# Shaping a nanobody against a Devosia DUF86 protein

The surface this nanobody covers is mostly helical, with a few loop residues alongside, and it mixes acidic, polar and greasy side chains. It belongs to a DUF86 domain-containing protein from Devosia. Every structure and binding effect described here is computed, and none is measured.

Target sequence: MSDERIASHLDAIYDAASGAPEIIEHLSKAEFLTNRTAKLAAVMTLVIIGEAAARILQQHPEYAASHPEIPWPNIRSMRNRGAHGYDDLNFETVWDTVTNDLPVLAAQTKLLLGEFGGPLPPQIGS

Starting nanobody: DVQLVESGGGLVQPGGSLRLSCAASESSSNIGNIAWYRQGPGEQRELVAVILVLGFIKYADSVKGRFTISRDNAKNMVYLLMSNLRPEDTAVYYCNRFGGGPWGQGTQVTVSS

A model of the two together, with the target as the first chain:
Amino acid sequence: MSDERIASHLDAIYDAASGAPEIIEHLSKAEFLTNRTAKLAAVMTLVIIGEAAARILQQHPEYAASHPEIPWPNIRSMRNRGAHGYDDLNFETVWDTVTNDLPVLAAQTKLLLGEFGGPLPPQIGS
Amino acid sequence: DVQLVESGGGLVQPGGSLRLSCAASESSSNIGNIAWYRQGPGEQRELVAVILVLGFIKYADSVKGRFTISRDNAKNMVYLLMSNLRPEDTAVYYCNRFGGGPWGQGTQVTVSS
Repeated sequence: MSDERIASHLDAIYDAASGAPEIIEHLSKAEFLTNRTAKLAAVMTLVIIGEAAARILQQHPEYAASHPEIPWPNIRSMRNRGAHGYDDLNFETVWDTVTNDLPVLAAQTKLLLGEFGGPLPPQIGS
Repeated sequence: DVQLVESGGGLVQPGGSLRLSCAASESSSNIGNIAWYRQGPGEQRELVAVILVLGFIKYADSVKGRFTISRDNAKNMVYLLMSNLRPEDTAVYYCNRFGGGPWGQGTQVTVSS
């Protein structure tokens, strides 16, 4: 069912975007810009997210069109950051994306995932 | 620290439109995540709209449906299209990096008949 495939791609985006803060945990921007391991992990996270968005745009373009609050083409383009050489990457832009855009993307993706499963049932004791 | 320069303000009648521009003063500097603010006479500076690098957007309730923030990454520019302007939109408008940075001179928008 196409809903299951859309939800699978959204889950990949959510998992990667929601986990991104751990990459930069306890780093300032200046420290990030000199931390090769964190920079490489951040780029790979963006590539994973971009690939999942690319699959949604390719396989489910009507779904992407129905959710313009998510900038699908810009997110898809992050897939290409892994193909650039290290010196060609703008890590200040990577920092801005990880620290600001990804938390918003995670929140928006979580809302979209709720549409496939509906509201969560009340937890026992709540 | 990226210094930003605002432009595009002016005098306009109620119901009219203006487009403000936000650019880095140094052409090689990435503009980043941008917020528009405004400050009316005797008022505190207030957030109007935010646009992030990927294009996520948030508006203040007072401008939703009338203002449109956008960015052109190829030109390293952010814009604020203001439509259906009202006298209460009269203010000095500033763009700044979301999260902070040096303030520019701003651009005056005056809405009066």

Numbering runs sequentially along each chain, without an antibody scheme. Substitutions are always in the binder, and each round is compared with the parent, the best design up to that point.

## CDR2 and its flanking loops

Does G55M+F56V make this nanobody a weaker binder? Yes, it is predicted to be far weaker. In the parent's CDR2, G55 grazes target P71 and D101, while the F56 ring rests against target P71, V104 and L105. The variant cannot be placed reliably. Valine may be too short for that greasy patch, or methionine too bulky for a glycine's place.

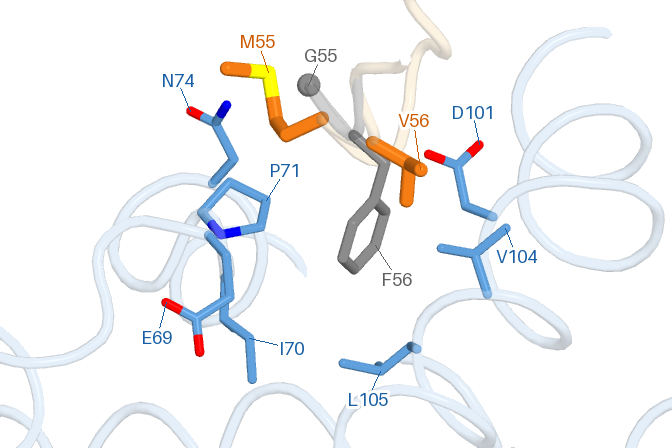
G55M+F56V laid onto the parent's pose near target P71, D101, V104 and L105, with old side chains gray, new ones orange and target residues blue. Dashes in these pictures mark polar contacts in a single prediction; a bond that most other predictions lack is treated as absent in the text.

Assume I34V+F98Y is introduced. Is binding predicted to drop? No, it is predicted to rise. Binder position 34, in CDR1, makes no lasting contact with either side chain. In CDR3, F98 brushes target N100, and Y98 loses even that. The contacts do not explain the gain, but both substitutions are carried forward.

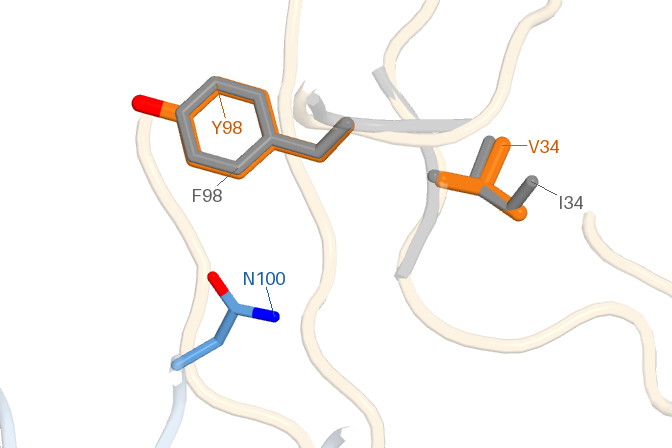
I34V+F98Y, shown with target N100.

True or false: F56M+R97Y changes binding very little? False; predicted binding deteriorates sharply. The binder gives up its ring against target P71, D101, V104 and L105, along with the salt bridge from its CDR3 R97 to target D96. Tyrosine would ease the repulsion from nearby target K29, but no dependable pose emerges.

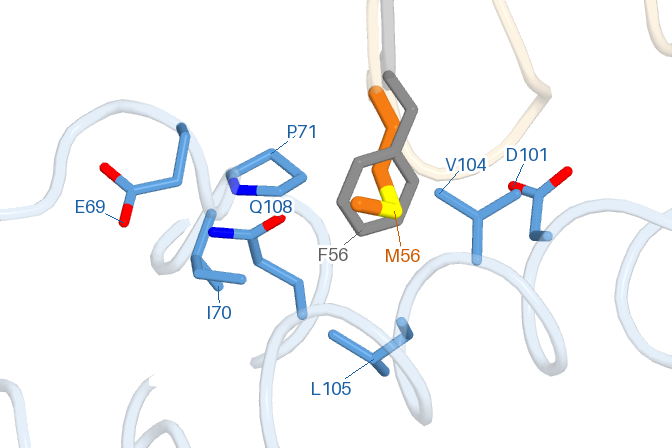
F56M near target P71, D101, V104 and L105.

Does L52G+F56D do anything to binding at all? Yes, it greatly weakens it in the prediction, and the pose becomes uncertain. The parent's L52, in CDR2, leans on target N100 and D101. Glycine removes that side chain, while aspartate at binder position 56 would bring negative charge to a greasy patch beside target D101.

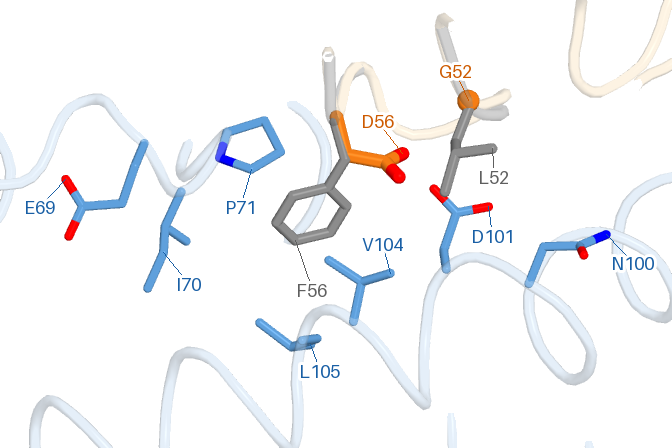
L52G+F56D laid onto the parent's pose near target P71, N100, D101 and V104.

Is a nanobody with G32Y+L54Y a weaker binder? Yes, much weaker, as modelled. The parent's G32, in CDR1, skims target D96. Its L54, in CDR2, forms backbone hydrogen bonds to target N74 and D101 and nestles against M78, T97 and D101. The variant has no trustworthy placement, perhaps because one or both rings lack room.

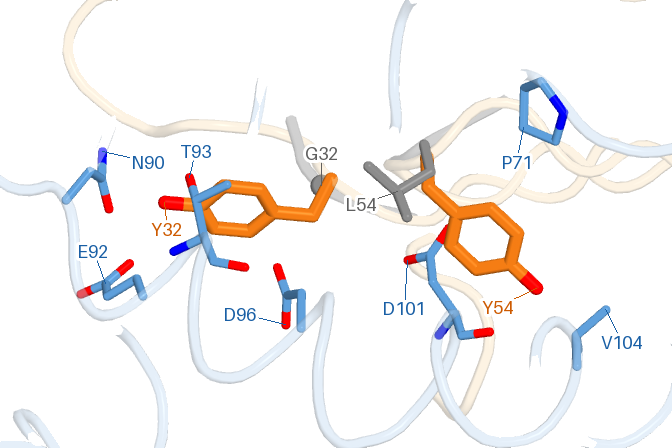
G32Y+L54Y laid onto the parent's pose near target T93, D96 and D101.

Suppose L54I+G55I is made. Is binding expected to drop? Yes, steeply, and the binder's position becomes unclear. The parent's G55 lies lightly against target P71, N74 and D101. Isoleucine branches close to the backbone, so an adjacent pair could distort the stretch that hydrogen bonds to target N74 and D101.

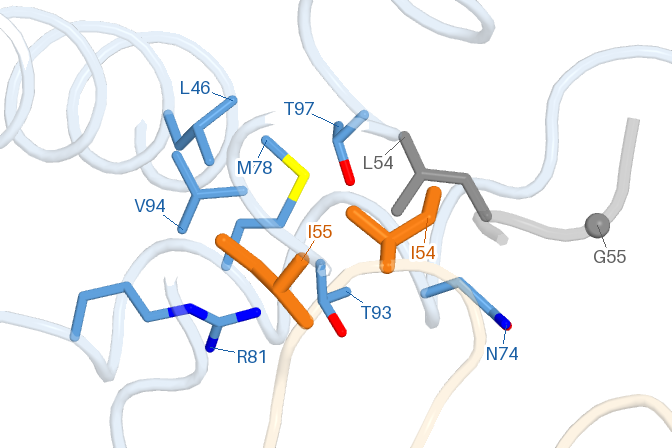
L54I+G55I with target N74, M78 and T97.

True or false: L52F+R97E leaves binding much as it is? False; computed binding falls heavily, with no credible pose. Phenylalanine enlarges the side chain beside target N100 and D101. Glutamate might suit target K29, but it would replace the salt bridge to target D96 with repulsion.

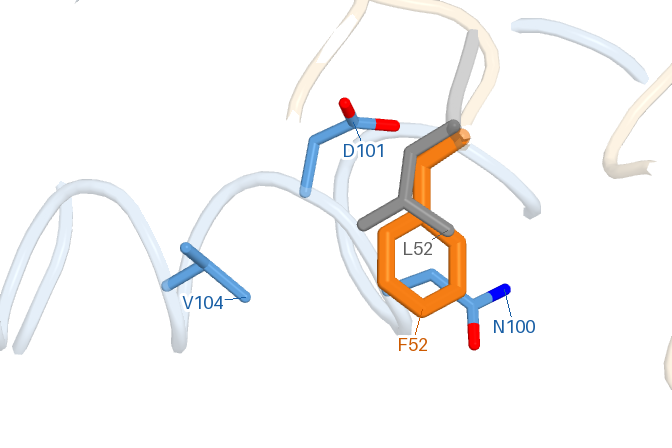
L52F beside target N100, D101 and V104.

## The side facing target T93 and D96

Does N33S+G99K do anything to binding? Yes, it is predicted to strengthen it greatly. The parent's N33, in CDR1, simply rests on target N100. S33 hydrogen bonds to both target D96 and N100 and adds a backbone hydrogen bond to D96. In CDR3, K99 just reaches target N100, where glycine made no stable contact.

Elsewhere, binder V53 now settles against target D96, and binder Y98 against target N100. The small serine plausibly lets the surfaces close together, though its share cannot be separated from the lysine's. Both substitutions join the parent.

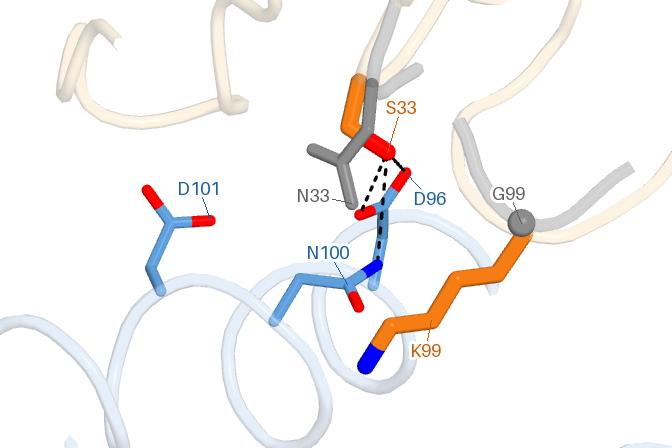
N33S+G99K with target D96, N100 and D101.

Does V53L+L54V make this a weaker binder? Yes, far weaker by prediction. In CDR2, L53 keeps contact with target D96 and reaches T93, but loses the valine's backbone hydrogen bond to D101. Binder V54 retains its backbone bonds and touches target N74, yet no longer meets T97. Exchanging these similar side chains seems to spoil a close fit.

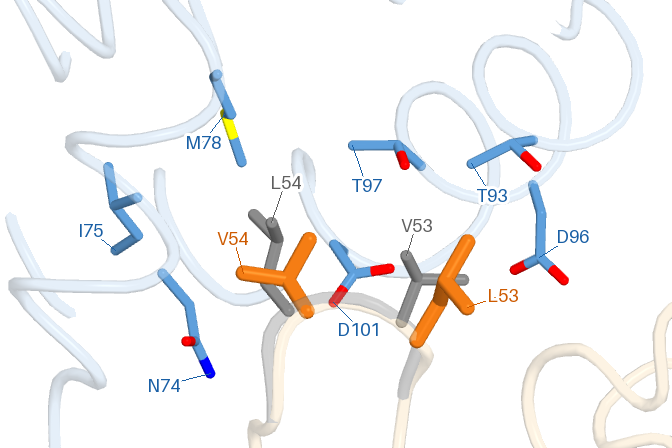
V53L+L54V among target N74, M78, T93, D96, T97 and D101.

Assume S33N+V53S is introduced. Is binding predicted to drop? Yes, by a wide margin. Binder N33 only grazes target D96, N100 and D101, without the serine's hydrogen bonds. Binder S53 loses both the contact with target D96 and the backbone bond to D101, and binder Y98 comes away from target N100. This whole side appears to loosen.

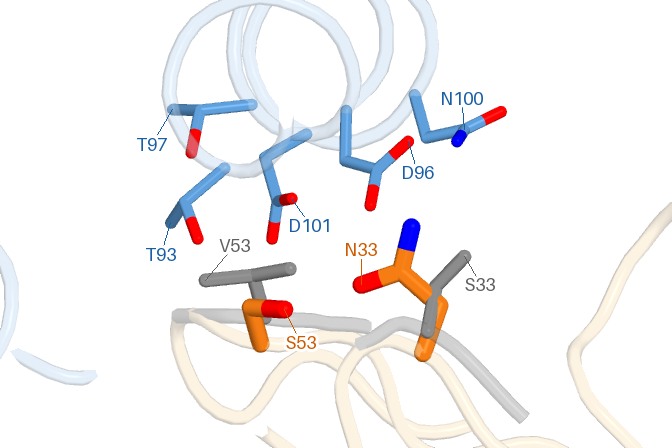
S33N+V53S near target D96, N100 and D101.

True or false: G32R+L54K changes binding very little? False; it deteriorates severely in the model, and the nanobody adopts a different pose. Binder R32 forms a salt bridge with target E25, and binder K54 hydrogen bonds to the backbone of target L27. These replace the glycine's light touch on target D96 and all the leucine's contacts, and apparently do not compensate.

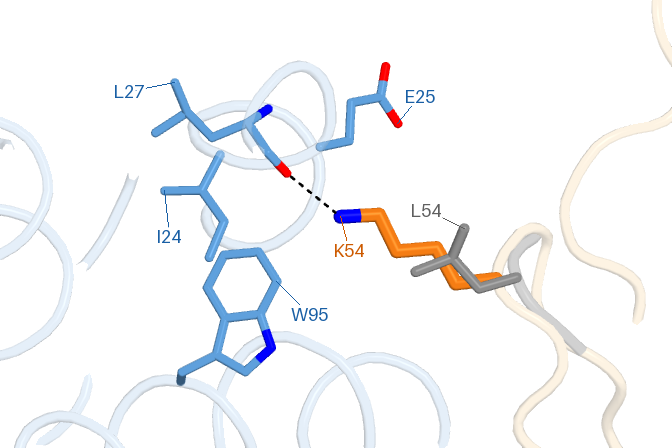
L54K near target E25 and L27, with the parent laid onto the new pose.

Does N30G+V34I affect binding at all? Not really; it is predicted to be about neutral. Binder N30, in CDR1, hydrogen bonds to target T93, whereas glycine merely brushes target N90. Binder position 34 still makes no lasting contact, and binder K99 gains a hydrogen bond to target N100. The T93 bond may be dispensable, or its loss offset. The parent stays.

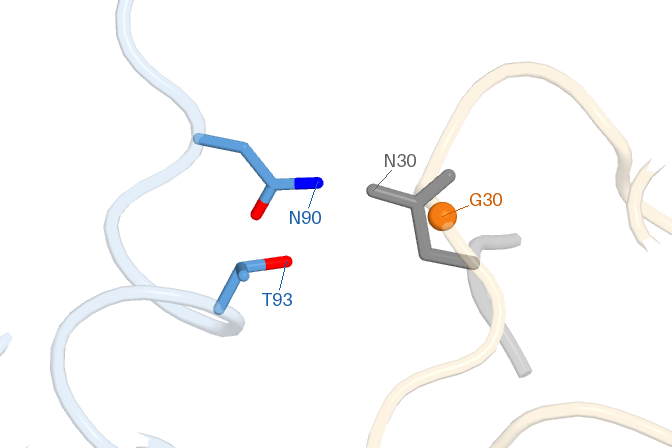
N30G near target N90 and T93.

## CDR2 around target D101

Does L52T+L54I weaken this binder? Yes, predicted binding is weaker. Binder T52 still meets target N100 and D101 and adds a hydrogen bond to D101. Binder I54 keeps its backbone bonds but shifts from target M78 and T97 toward P71 and I75. The extra hydrogen bond seems not to repay the altered packing.

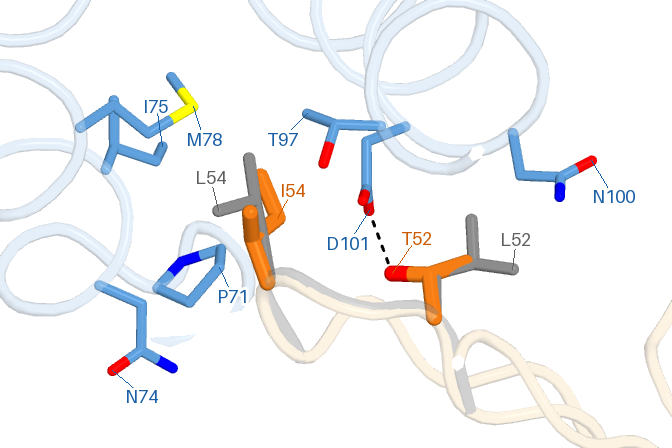
L52T+L54I among target P71, I75, M78, T97, N100 and D101.

Suppose L54A+F56W is made. Is binding expected to drop? Yes, markedly. Binder W56 keeps the phenylalanine's partners and adds target I70. Binder A54 preserves its backbone bonds but falls short of target M78 and T97. That lost packing is a likely cost, although the larger ring may carry its own.

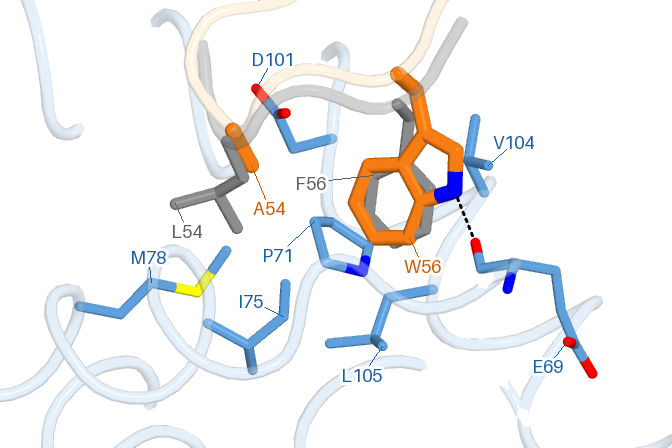
L54A+F56W near target P71, M78, D101, V104 and L105.

True or false: L52F+V53K makes little difference to binding? False; the prediction is far worse, and no pose is convincing. Lysine might seem a match for target D96 and D101, but the parent's L52 and V53 lie directly against these residues, and longer or bulkier replacements may not fit.

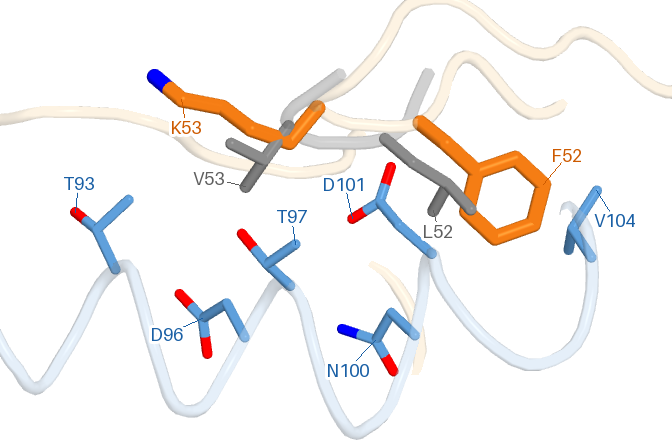
L52F+V53K near target D96, N100 and D101.

Does S33T+V53E do anything to binding? Yes, computed binding weakens greatly. Despite its hydroxyl, binder T33 only skims target D96 and N100, perhaps hindered by its extra methyl group. Binder E53 keeps the backbone bond to target D101 and touches T93, but sets a negative charge near D96. Binder Y98 again leaves target N100.

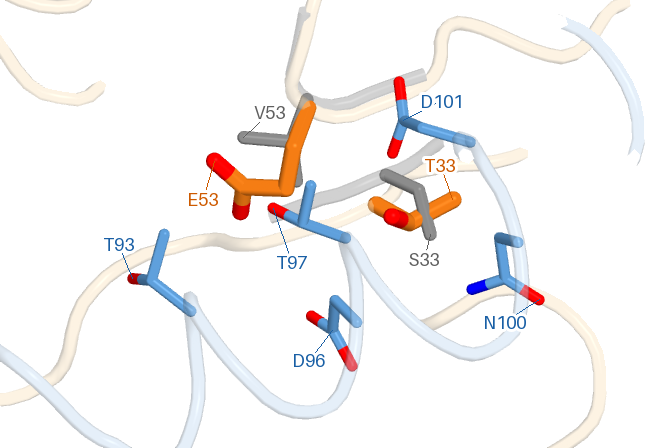
S33T+V53E near target T93, D96, N100 and D101.

Does L54W+F56K make this a weaker binder? Yes, it is predicted to be much weaker, with no settled placement. Tryptophan may overfill the leucine's space by target M78 and T97, while lysine would put a charge where the ring covers target P71, V104 and L105.

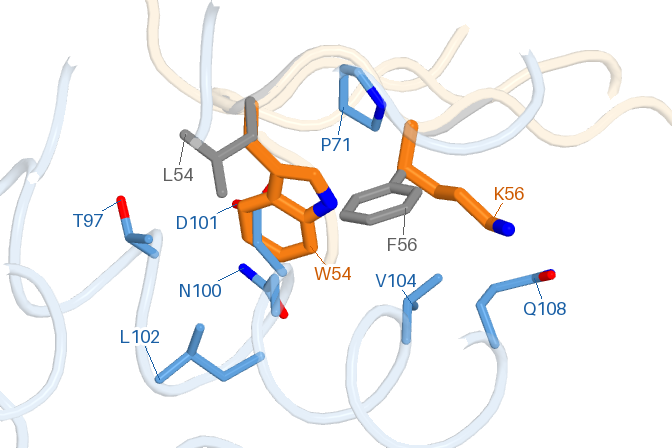
L54W+F56K laid onto the parent's pose near target P71, T97, D101 and V104.

## The whole interface

The best design carries N33S+I34V+F98Y+G99K. It is predicted to bind far better than the starting nanobody, and its interface is modelled with confidence.

Final nanobody: DVQLVESGGGLVQPGGSLRLSCAASESSSNIGSVAWYRQGPGEQRELVAVILVLGFIKYADSVKGRFTISRDNAKNMVYLLMSNLRPEDTAVYYCNRYKGGPWGQGTQVTVSS

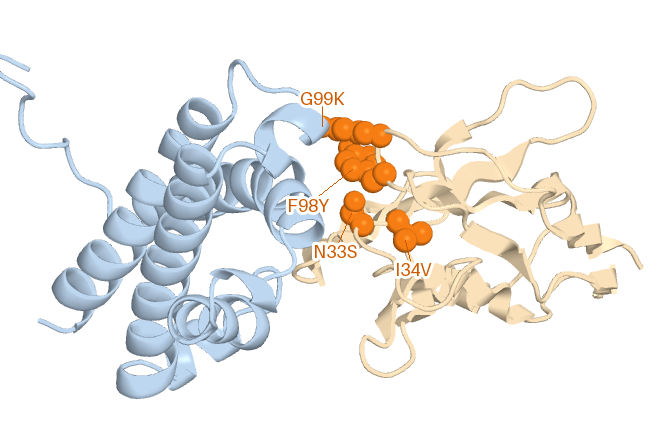
The final complex, with the target pale blue, the binder pale orange and side chains that differ from the start as orange spheres.

Because substitutions come in pairs, each preference is an inference. The predictions favor keeping the binder's CDR2 intact: L52 against target N100 and D101, compact V53 against target D96, L54 reaching target M78 and T97, a glycine at 55, and F56 over target P71, V104 and L105. The backbone hydrogen bonds to target N74 and D101 appear insufficient without well-fitting side chains.

Around target D96 and N100, the predictions favor a small hydrogen-bonding serine at binder position 33 and a salt-bridging arginine at 97, with Y98 and K99 alongside. Binder positions 30 and 34 look more forgiving. They disfavor bulk at binder positions 32 and 55, charges in place of CDR2's greasy residues, acidic side chains near target D96, and even modest reshaping of binder L54.